Target, a hypervirulence associated protein TUDOR domain-containing protein from Mycobacteriaceae: MSWQTGDFVTASREIDEMDVQTVPEGAVGTVAETTVFGKPKVVCFTVPTVWGPKRACVHVHRGDVELAG

Starting antibody Fv: VH: QVQLPESGPRLVKPSETLSLTCSVSGESINSRSYSWTWIRQHPGKGLEWIGNINHSGLTDYSPSLKTRLTISIDTSKNQFYLRLNSATAADTAVYYCARLKSIPLSPYGYKNVMDVWGQGTTVTVSS VL: DIVMTQSPLSLPVTPGEPASISCRSSQSLLDSDGNTYLDWYLQKPGQSPQLLIYLVSNRFSGVPDRFSGSGSGTYFTLKISRVEAEDVGVYYCMQDVQDTATFGQGTKVEIK

Here is the predicted structure of the unmutated complex.
């Protein structure tokens, strides 16, 4: 299976990264960057908050995301 | 005209739970257009945001208070609540509730701002 | 946590003259949606706070046009072109670029 930039994904678990909005499990995002082996490297999520939606671009690792389609 | 009176005990003993109610009048708290927030102001000091809640129960909590903090909403009573466990003297403050109004962003999205505030209620945590 | 630092903390002013307050954040308030999440509030003596400016430079409804905001990234300024007696109080900048919010420590504006 090969991932591509623009693929829709969901967060399989909460993702925390310094100085970036925390991504909750189940958040929807798109692949922004892949590795040379076609694995997701950077994913950008839109996170609902009571302040308003917040965009979070985070580095992902094995098991952090699942392809939505 | 929307009003947001705060109510609850004015004196809380250390280690006890600080509990406040914001009673919303002049509109429904179950609105998708508005959300609700708690802010406090320590004696002689500035404003500190506590946390938010919307009609569906989604919350945002201040990291410094998160482990002791619960904000809840009861749409049938048109009220939302602040519960802060294990109170200390550092929790002595004027507590405000406020309404978050949705501002549409161009070309899409929105941001909430605090457009209506309650009058504030003083809570003292002391032996 | 994003730390918001205001300067000055106390600002004596003469009516009719301009005033300027700065606010600095410990990280950029620009979200990837292109918006910068910096607001200004005023608390007049004995009153609850009120919104003045949202998203750096947008005056909230009913706010006089002598108030203006500017800035980007980590540095922001609130200006009052001609200070009036009713402008006294404590001014706060606030950020909500993520799911939390923090205020500056406040700038007390008073007539000298």
């Amino acid at each position: 299976m090969s991932w591509q930039t623009g693929d829709f994904v969901t967060a399989s678990r909460e993702i925390d990264e310094m100085d970036v909005q925390t991504v909750p499990e189940g958040a929807v995002g798109t692949v922004a960057e892949t590795t040379v082996f076609g694995k997701p490297k950077v994913v950008c999520f839109t996170v609902p908050t009571v302040w308003g939606p917040k965009r979070a671009c985070v580095h992902v690792h094995r098991g952090d995301v699942e392809l939505a389609g | 005209q929307v009003q947001l009176p705060e109510s609850g005990p004015r004196l809380v003993k250390p280690s006890e739970t600080l509990s406040l109610t914001c009673s919303v009048s002049g509109e429904s708290i179950n609105s998708r257009s508005y959300s609700w927030t708690w802010i406090r102001q320590h004696p002689g000091k500035g404003l500190e945001w506590i946390g938010n809640i919307n009609h569906s129960g989604l919350t945002d909590y201040s990291p410094s208070l998160k482990t002791r903090l619960t904000i809840s909403i009861d749409t049938s009573k048109n009220q939302f609540y602040l519960r802060l466990n294990s109170a200390t003297a550092a929790d002595t403050a004027v507590y405000y509730c406020a309404r978050l109004k949705s501002i549409p962003l161009s070309p899409y999205g929105y941001k909430n701002v605090m457009d209506v505030w309650g009058q504030g209620t003083t809570v003292t945590v002391s032996s | 946590d994003i730390v918001m630092t205001q300067s000055p903390l106390s600002l004596p002013v003469t009516p009719g003259e301009p005033a300027s307050i700065s606010c600095r954040s410990s990280q950029s308030l620009l979200d990837s949606d292109g918006n910068t999440y910096l607001d200004w509030y005023l608390q007049k003596p004995g009153q609850s706070p009120q919104l003045l400016i949202y998203l750096v430079s947008n005056r909230f409804s009913g706010v006089p046009d002598r108030f203006s905001g500017s800035g980007s990234g980590t540095y922001f300024t609130l200006k009052i072109s001609r200070v009036e007696a009713e402008d006294v109080g404590v001014y706060y900048c606030m950020q909500d670029v993520q799911d939390t919010a923090t205020f500056g420590q406040g700038t007390k504006v008073e007539i000298k």

The site comprised the target's strand residues Phe45, Thr46, Pro48 and Pro53 to Cys57, with loop residues Asp19 to Gln21 and Thr49 to Gly52. Antibody residues carry the prefix H: (heavy chain) or L: (light chain) and are numbered sequentially along each chain; target residues have no prefix. All structures and binding outcomes here were computed, and none was measured.

In the starting model, Trp51 lay among H:Trp49, H:Asn52, H:Leu100, H:Asn112, H:Met114, L:Met94, L:Asp96 and L:Ala101. CDR-H2 covered Thr49 and Val50, CDR-L1 reached Asp19 and Arg55, and CDR-L3 met Asp19 to Gln21 and formed a salt bridge with Lys54. Each variant was built on and compared with the best design so far, called the reference, which was initially the starting Fv.

H:S35D replaced a CDR-H1 serine that only grazed Val50. In the prediction, this variant looked like a far worse binder than the reference. It could not be placed on the target with confidence. A carboxylate is costly to strip of water, and the nonpolar side chain of Val50 would probably have offered nothing in return.

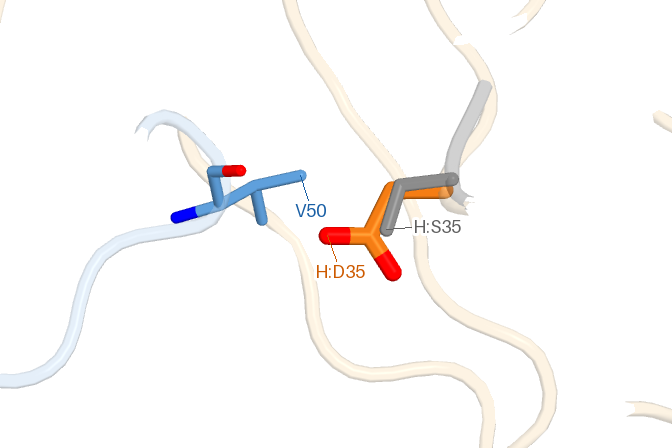
H:S35D beside Val50, superposed on the reference pose, with the old side chain in gray, the new one in orange and target residues in blue. In every panel, a dashed line is a polar contact in that particular model; a bond that most other predictions lack is treated as absent in the text.

H:S35G removed the side chain of the same serine at the edge of Val50. The predicted interaction with the target was weakened, and again no reliable pose emerged. Since both adding and removing atoms were unfavorable, the serine may have helped to shape the binding surface, a role that glycine's flexibility would serve poorly.

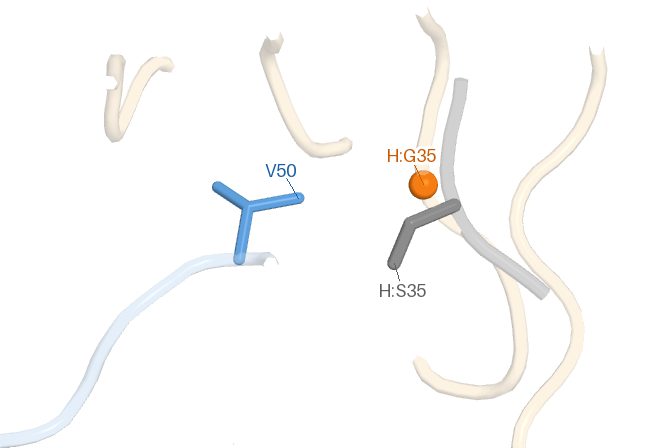
H:S35G, shown with Val50.

L:D99N neutralized a CDR-L3 aspartate that lay against Gln21 and Thr49 and hydrogen-bonded to Gln21 through both backbone and side chain. The mutation made for an essentially unchanged predicted binder and was not retained. Asparagine lost the side-chain bond but kept the backbone bond and the packing, suggesting that the charge was dispensable.

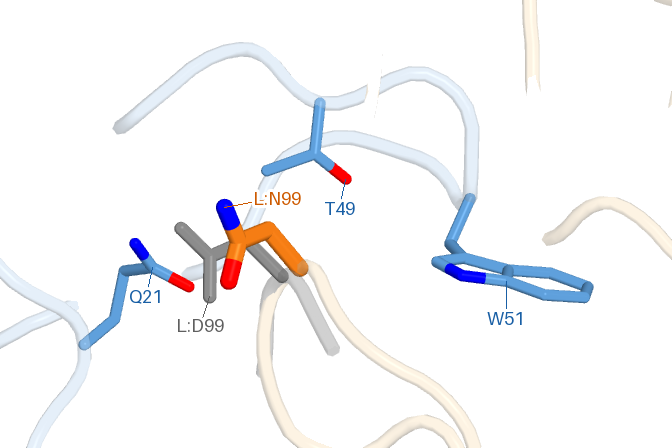
L:D99N, shown with Gln21, Thr49 and Trp51.

L:D31E lengthened a CDR-L1 aspartate that was in marginal contact with Arg55. With it in place, the binder was predicted to underperform the reference by a wide margin. Its position on the target became uncertain. The charge was the same, so the extra methylene may have crowded the loop or misplaced the carboxylate.

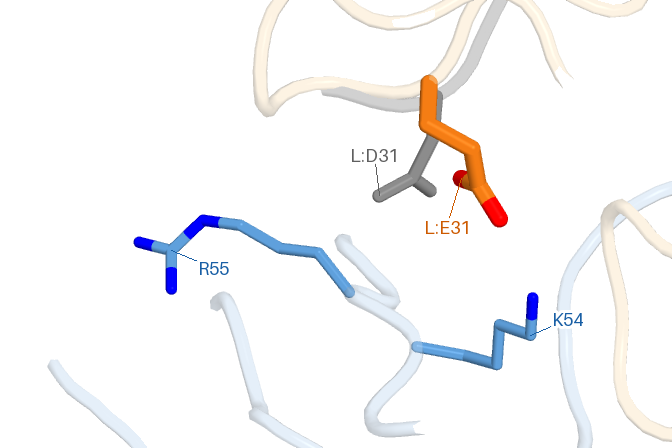
L:D31E near Lys54 and Arg55, superposed on the reference pose.

H:N52T altered a CDR-H2 asparagine that rested against Val50 and Trp51. This variant looked like a better binder in the prediction and became the reference. Threonine touched only Val50. Nearby, H:Asn54 left Val50, and H:Asp60 lost its contact with Thr49 and its bond to the Trp51 backbone. In the light chain, however, L:Asp31 settled against Arg55 and L:Tyr37 against Lys54. The compact threonine may have let the target sit more favorably between the chains.

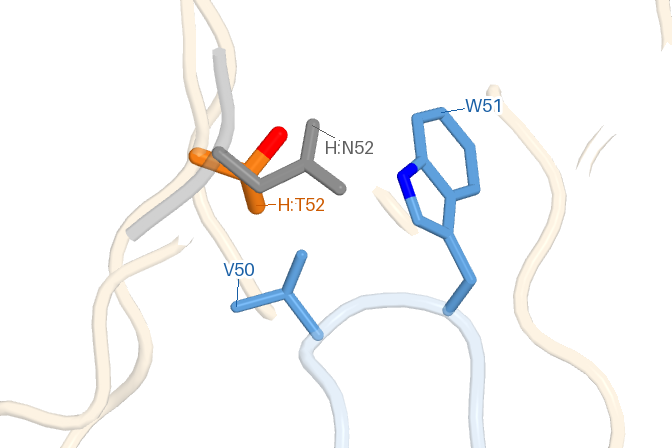
H:N52T, shown with Val50 and Trp51.

L:D31A truncated the CDR-L1 aspartate, which now lay against Arg55 and hydrogen-bonded to its backbone. The predicted interaction was preserved, and the reference was kept. Alanine made no persistent contact and L:Tyr37 left Lys54, while H:Leu58 reached Pro48. The aspartate's contacts apparently contributed little on balance, which pointed to length as the difficulty with glutamate, although that mutation had been tested in an earlier background.

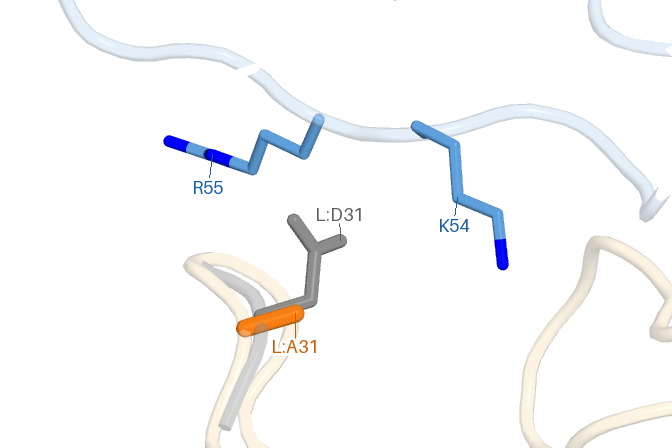
L:D31A, shown with Lys54 and Arg55.

H:T52V exchanged the hydroxyl of the threonine adjoining Val50 for a methyl group. It made for a much worse predicted binder, with no dependable pose. Valine has nearly the shape of threonine, and the earlier asparagine had been tolerated, so the position seemed to need a polar group. The hydroxyl may have served within the antibody, since it had shown no hydrogen bond to the target.

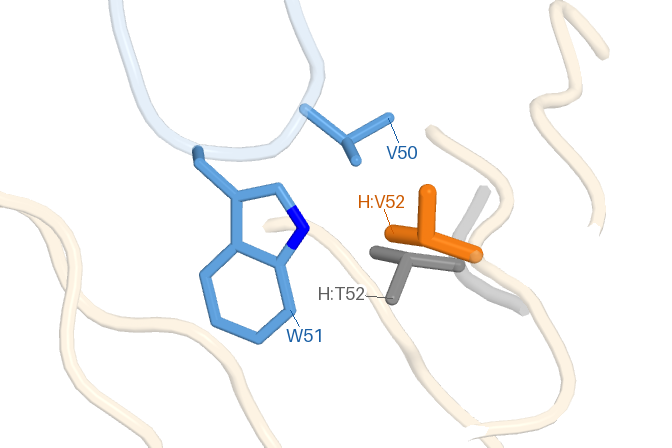
H:T52V beside Val50 and Trp51, superposed on the reference pose.

H:I53W/H:G109Y/L:S32Y introduced aromatic residues into CDR-H2, CDR-H3 and CDR-L1. H:Ile53 had no lasting target contact, H:Gly109 brushed Pro53, and L:Ser32 lay against Arg55. With these mutations, the binder was predicted to outperform the reference and replaced it. H:Tyr109 hydrogen-bonded to Thr46 and spread across Thr46, Pro53, Lys54 and Arg55, while L:Tyr32 covered Val20, Arg55, Ala56 and Cys57. H:Trp53 stayed clear of the target. In addition, H:Leu58 met Pro48 and L:Asp31 met Lys54. Flat rings suit exposed strand faces and the aliphatic stems of lysine and arginine, so wider coverage was a plausible cause, but no single mutation could be credited.

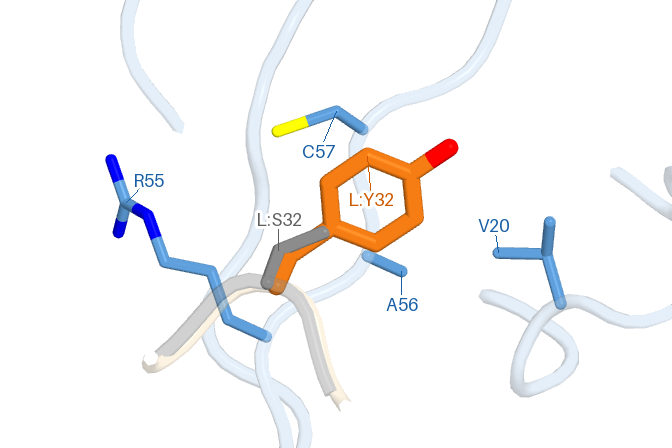
L:S32Y, shown with Val20, Arg55, Ala56 and Cys57.

L:Y37E put an acid in place of the CDR-L1 tyrosine that leaned on Lys54. The variant looked like a far worse predicted binder. Glutamate scarcely reached the lysine, and H:Tyr109 lost its hold on Thr46 and Pro53, although L:Asp33 gained contact with Arg55. The ring may have supported the neighboring CDR-H3 loop. An opposite charge near Lys54 produced no salt bridge to compensate.

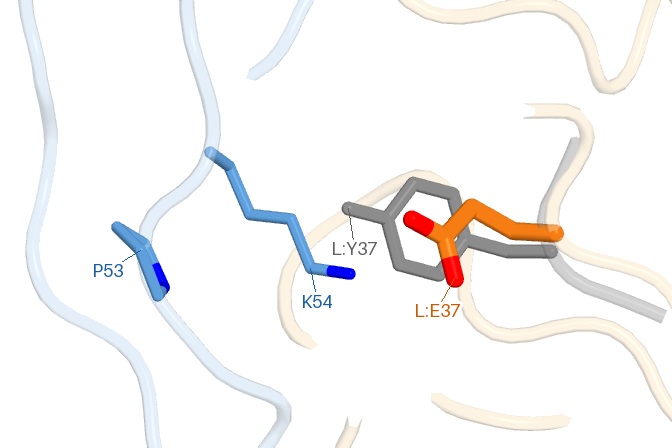
L:Y37E, shown with Pro53 and Lys54.

H:D60N converted to an amide the CDR-H2 aspartate that touched Val50 and hydrogen-bonded to its backbone. The predicted interaction was greatly weakened, and the model found no convincing arrangement for the complex. The two residues are similar in size, so the carboxylate itself probably mattered, whether as an acceptor for the target backbone or in organizing the antibody around it.

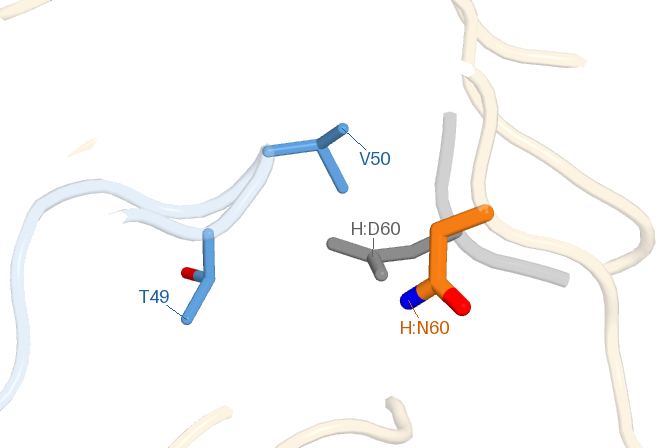
H:D60N near Thr49 and Val50, superposed on the reference pose.

H:Y109F removed the hydroxyl from the CDR-H3 tyrosine that bonded to Thr46 and also covered Pro53, Lys54 and Arg55. This made for a practically unchanged predicted binder, and tyrosine was kept. Phenylalanine remained against Thr46 and Pro53 but lost the hydrogen bond and the contacts with the basic residues, and L:Asp31 left Lys54. Whatever this position contributed therefore seemed to come from the ring lying over Thr46 and Pro53.

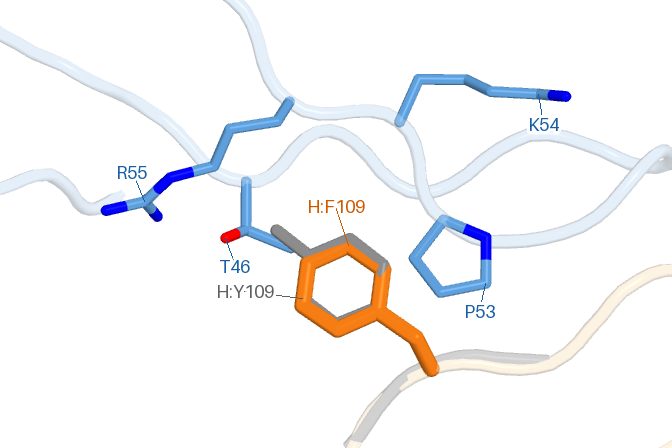
H:Y109F, shown with Thr46, Pro53, Lys54 and Arg55.

H:L100W enlarged a CDR-H3 leucine that bordered Trp51. With tryptophan there, the binder was predicted to fall far short of the reference. The complex adopted a different pose, in which H:Trp100 touched Phe37, outside the original site. The added indole probably took up room needed by the target's own tryptophan.

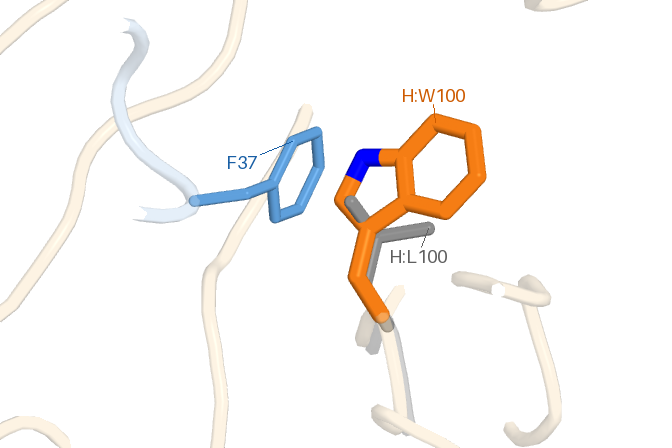
H:L100W near Phe37, with the reference antibody superposed on the variant's pose.

H:T52N restored the starting asparagine in place of the threonine beside Val50. The variant looked like a worse binder in the prediction. Asparagine again touched both Val50 and Trp51, H:Asn54 returned to Val50 and H:Asp60 to Thr49, but L:Asp31 and L:Tyr37 both left Lys54. This largely reversed the earlier shift and supported the idea that closer CDR-H2 contact came at the light chain's expense.

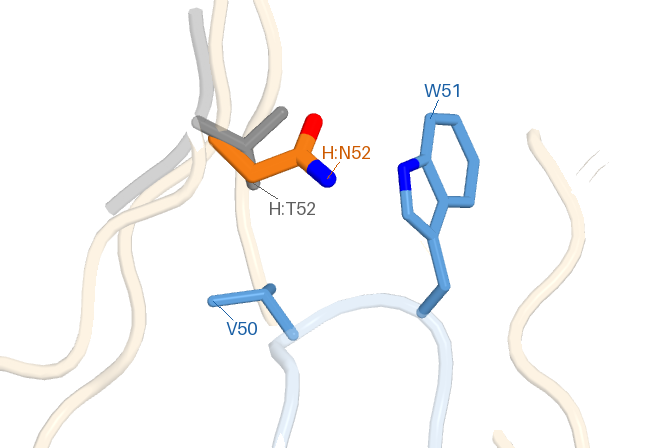
H:T52N, shown with Val50 and Trp51.

H:T52N/H:N112K/L:D99S combined that reversion beside Val50 with mutations in both CDR3 loops. H:Asn112 had rested on Trp51 and hydrogen-bonded to the backbone of Val50 and Trp51, while L:Asp99 had bonded to Gln21 and touched Thr49. The predicted interaction was weakened. H:Asn52 regained Trp51, and H:Lys112 kept the Trp51 contact without the hydrogen bonds. L:Ser99 still bonded to Gln21 and added a backbone bond to Trp51. Elsewhere in CDR-H3, H:Tyr109 left Thr46 and H:Tyr110 left Pro53. Because the reversion had been unfavorable alone, the effects of lysine and serine remained unresolved.

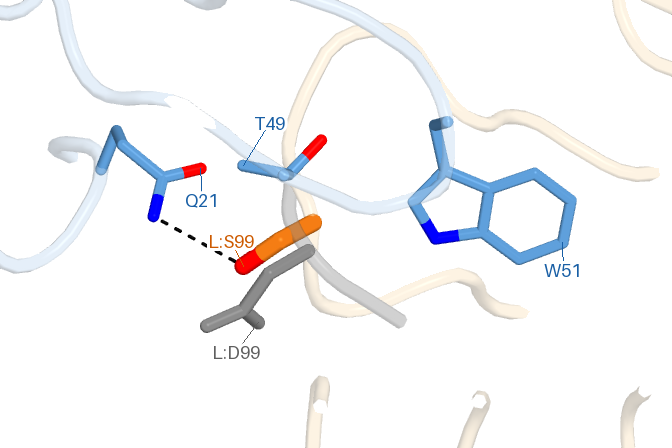
L:D99S, shown with Gln21, Thr49 and Trp51.

H:N112V placed a small hydrophobic residue at the CDR-H3 asparagine that touched Trp51 and bonded to the Val50 and Trp51 backbone. It made for a better predicted binder and was carried forward as the reference. Valine kept only the packing against Trp51. The H:Asp60 bond to Val50 also disappeared, as did the contacts of H:Leu58 with Pro48 and L:Tyr37 with Lys54. The contacts therefore did not explain the gain, though a nonpolar neighbor may have suited the indole better. The result also suggested that H:Asp60 mattered for more than that hydrogen bond.

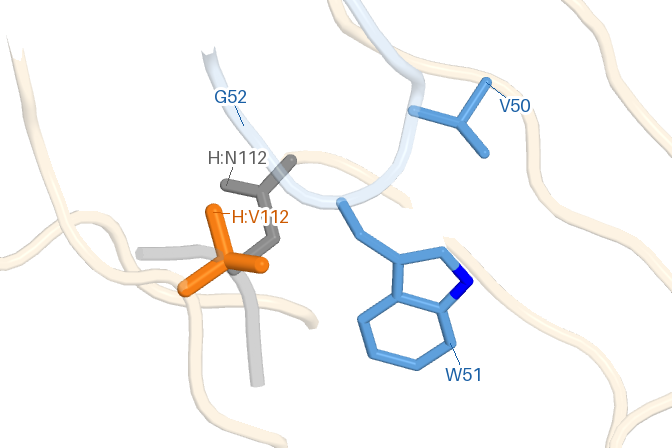
H:N112V, shown with Val50, Trp51 and Gly52.

H:I103V shortened a CDR-H3 isoleucine that had no sustained contact with the target. With valine in place, the binder was predicted to match the reference, which was retained. Valine was likewise out of reach, as expected for a conservative mutation away from the interface.

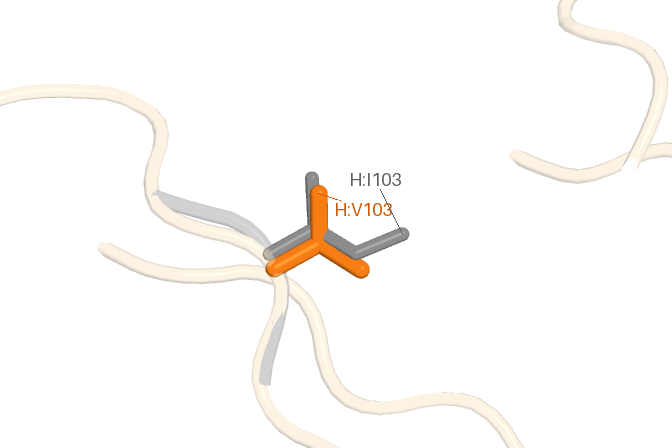
H:I103V, with no target residue near enough to be drawn.

H:L100N/H:Y108A/L:Y37W changed the leucine bordering Trp51, a CDR-H3 tyrosine that skimmed Thr46 and Pro53, and the CDR-L1 tyrosine now only loosely touching Pro53 and Lys54. The variant looked like a worse predicted binder. H:Asn100 made no stable contact, H:Ala108 just reached Pro53, and L:Trp37 just reached Lys54. Salt bridges formed from L:Asp33 to Arg55 and from L:Asp96 to Lys54, but L:Asp31 left Arg55 and L:Tyr32 left Val20. Loss of nonpolar packing around Trp51 was one possible cause, although the mutations were not tested separately.

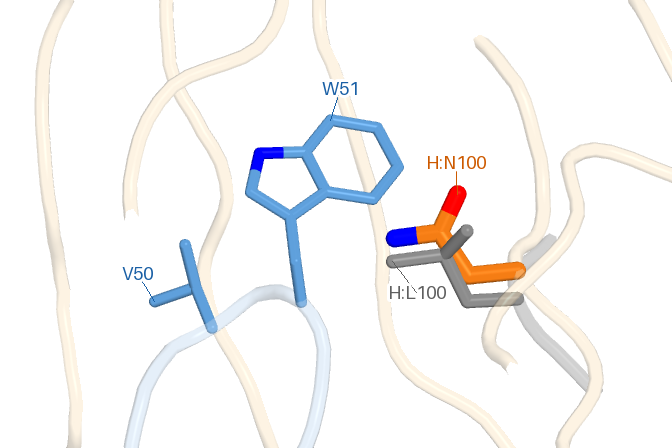
H:L100N, shown with Val50 and Trp51.

L:D99V made nonpolar the CDR-L3 residue that hydrogen-bonded to Gln21 and touched Thr49. The predicted interaction was severely weakened. Valine kept Thr49 and formed a backbone bond to Trp51, but lost Gln21 entirely. L:Gln27 and L:Gln98 lost their contacts with the Asp19 region, and L:Tyr32 left Val20; new contacts of L:Tyr37 with Lys54 and L:Met94 with Trp51 did not compensate. Asparagine and serine had both stayed bonded to Gln21, so a small polar residue here probably helped to hold the Asp19 to Gln21 loop against the light chain.

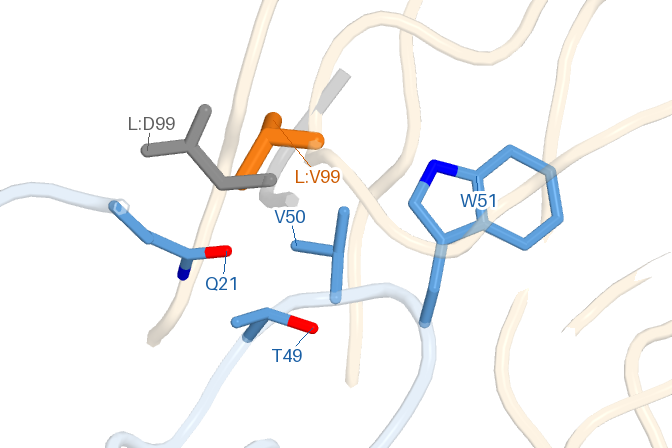
L:D99V, shown with Gln21, Thr49, Val50 and Trp51.

The best design overall carried H:N52T/H:I53W/H:G109Y/H:N112V/L:S32Y. It was predicted to bind far better than the starting Fv, and its interface was modelled with confidence.

Final Fv: VH: QVQLPESGPRLVKPSETLSLTCSVSGESINSRSYSWTWIRQHPGKGLEWIGTWNHSGLTDYSPSLKTRLTISIDTSKNQFYLRLNSATAADTAVYYCARLKSIPLSPYYYKVVMDVWGQGTTVTVSS VL: DIVMTQSPLSLPVTPGEPASISCRSSQSLLDYDGNTYLDWYLQKPGQSPQLLIYLVSNRFSGVPDRFSGSGSGTYFTLKISRVEAEDVGVYYCMQDVQDTATFGQGTKVEIK

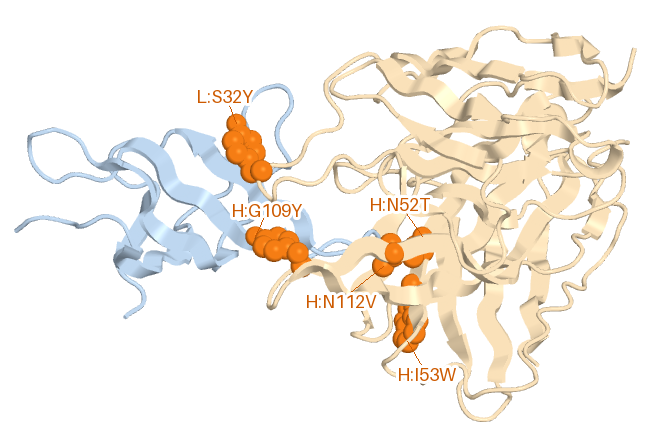
The final complex, with the target in pale blue, the antibody in pale orange and side chains that differ from the start as orange spheres.

The predictions favored a binder that enclosed the target's Trp51 in a largely nonpolar pocket, formed here by H:Trp49, H:Leu100, H:Val112, H:Met114, L:Asp96 and L:Ala101. Valine was preferred to asparagine at H:112, and leucine to the bulkier tryptophan at H:100. Around Val50, they favored specific small polar residues: serine at H:35, threonine at H:52 and aspartate at H:60, the last two flanking the target loop together with H:Leu58.

On the strands, the favored design placed an aromatic ring at H:109 over Thr46 and Pro53, with or without a hydroxyl, and tyrosine at L:32 over Val20, Arg55 and Cys57, although these were only introduced together and alongside H:Trp53. H:Tyr110 covered Gly52 and Pro53. The Asp19 to Gln21 loop was held by L:Gln27, L:Gln98 and a small polar residue at L:99, either aspartate or asparagine.

The predictions disfavored aspartate or glycine at H:35, valine at H:52 or L:99, asparagine at H:60, and glutamate at L:31 or L:37, despite the nearby Lys54 and Arg55. Overall, they favored well-fitted packing around Trp51 and across the strands over added charge pairs or hydrogen bonds.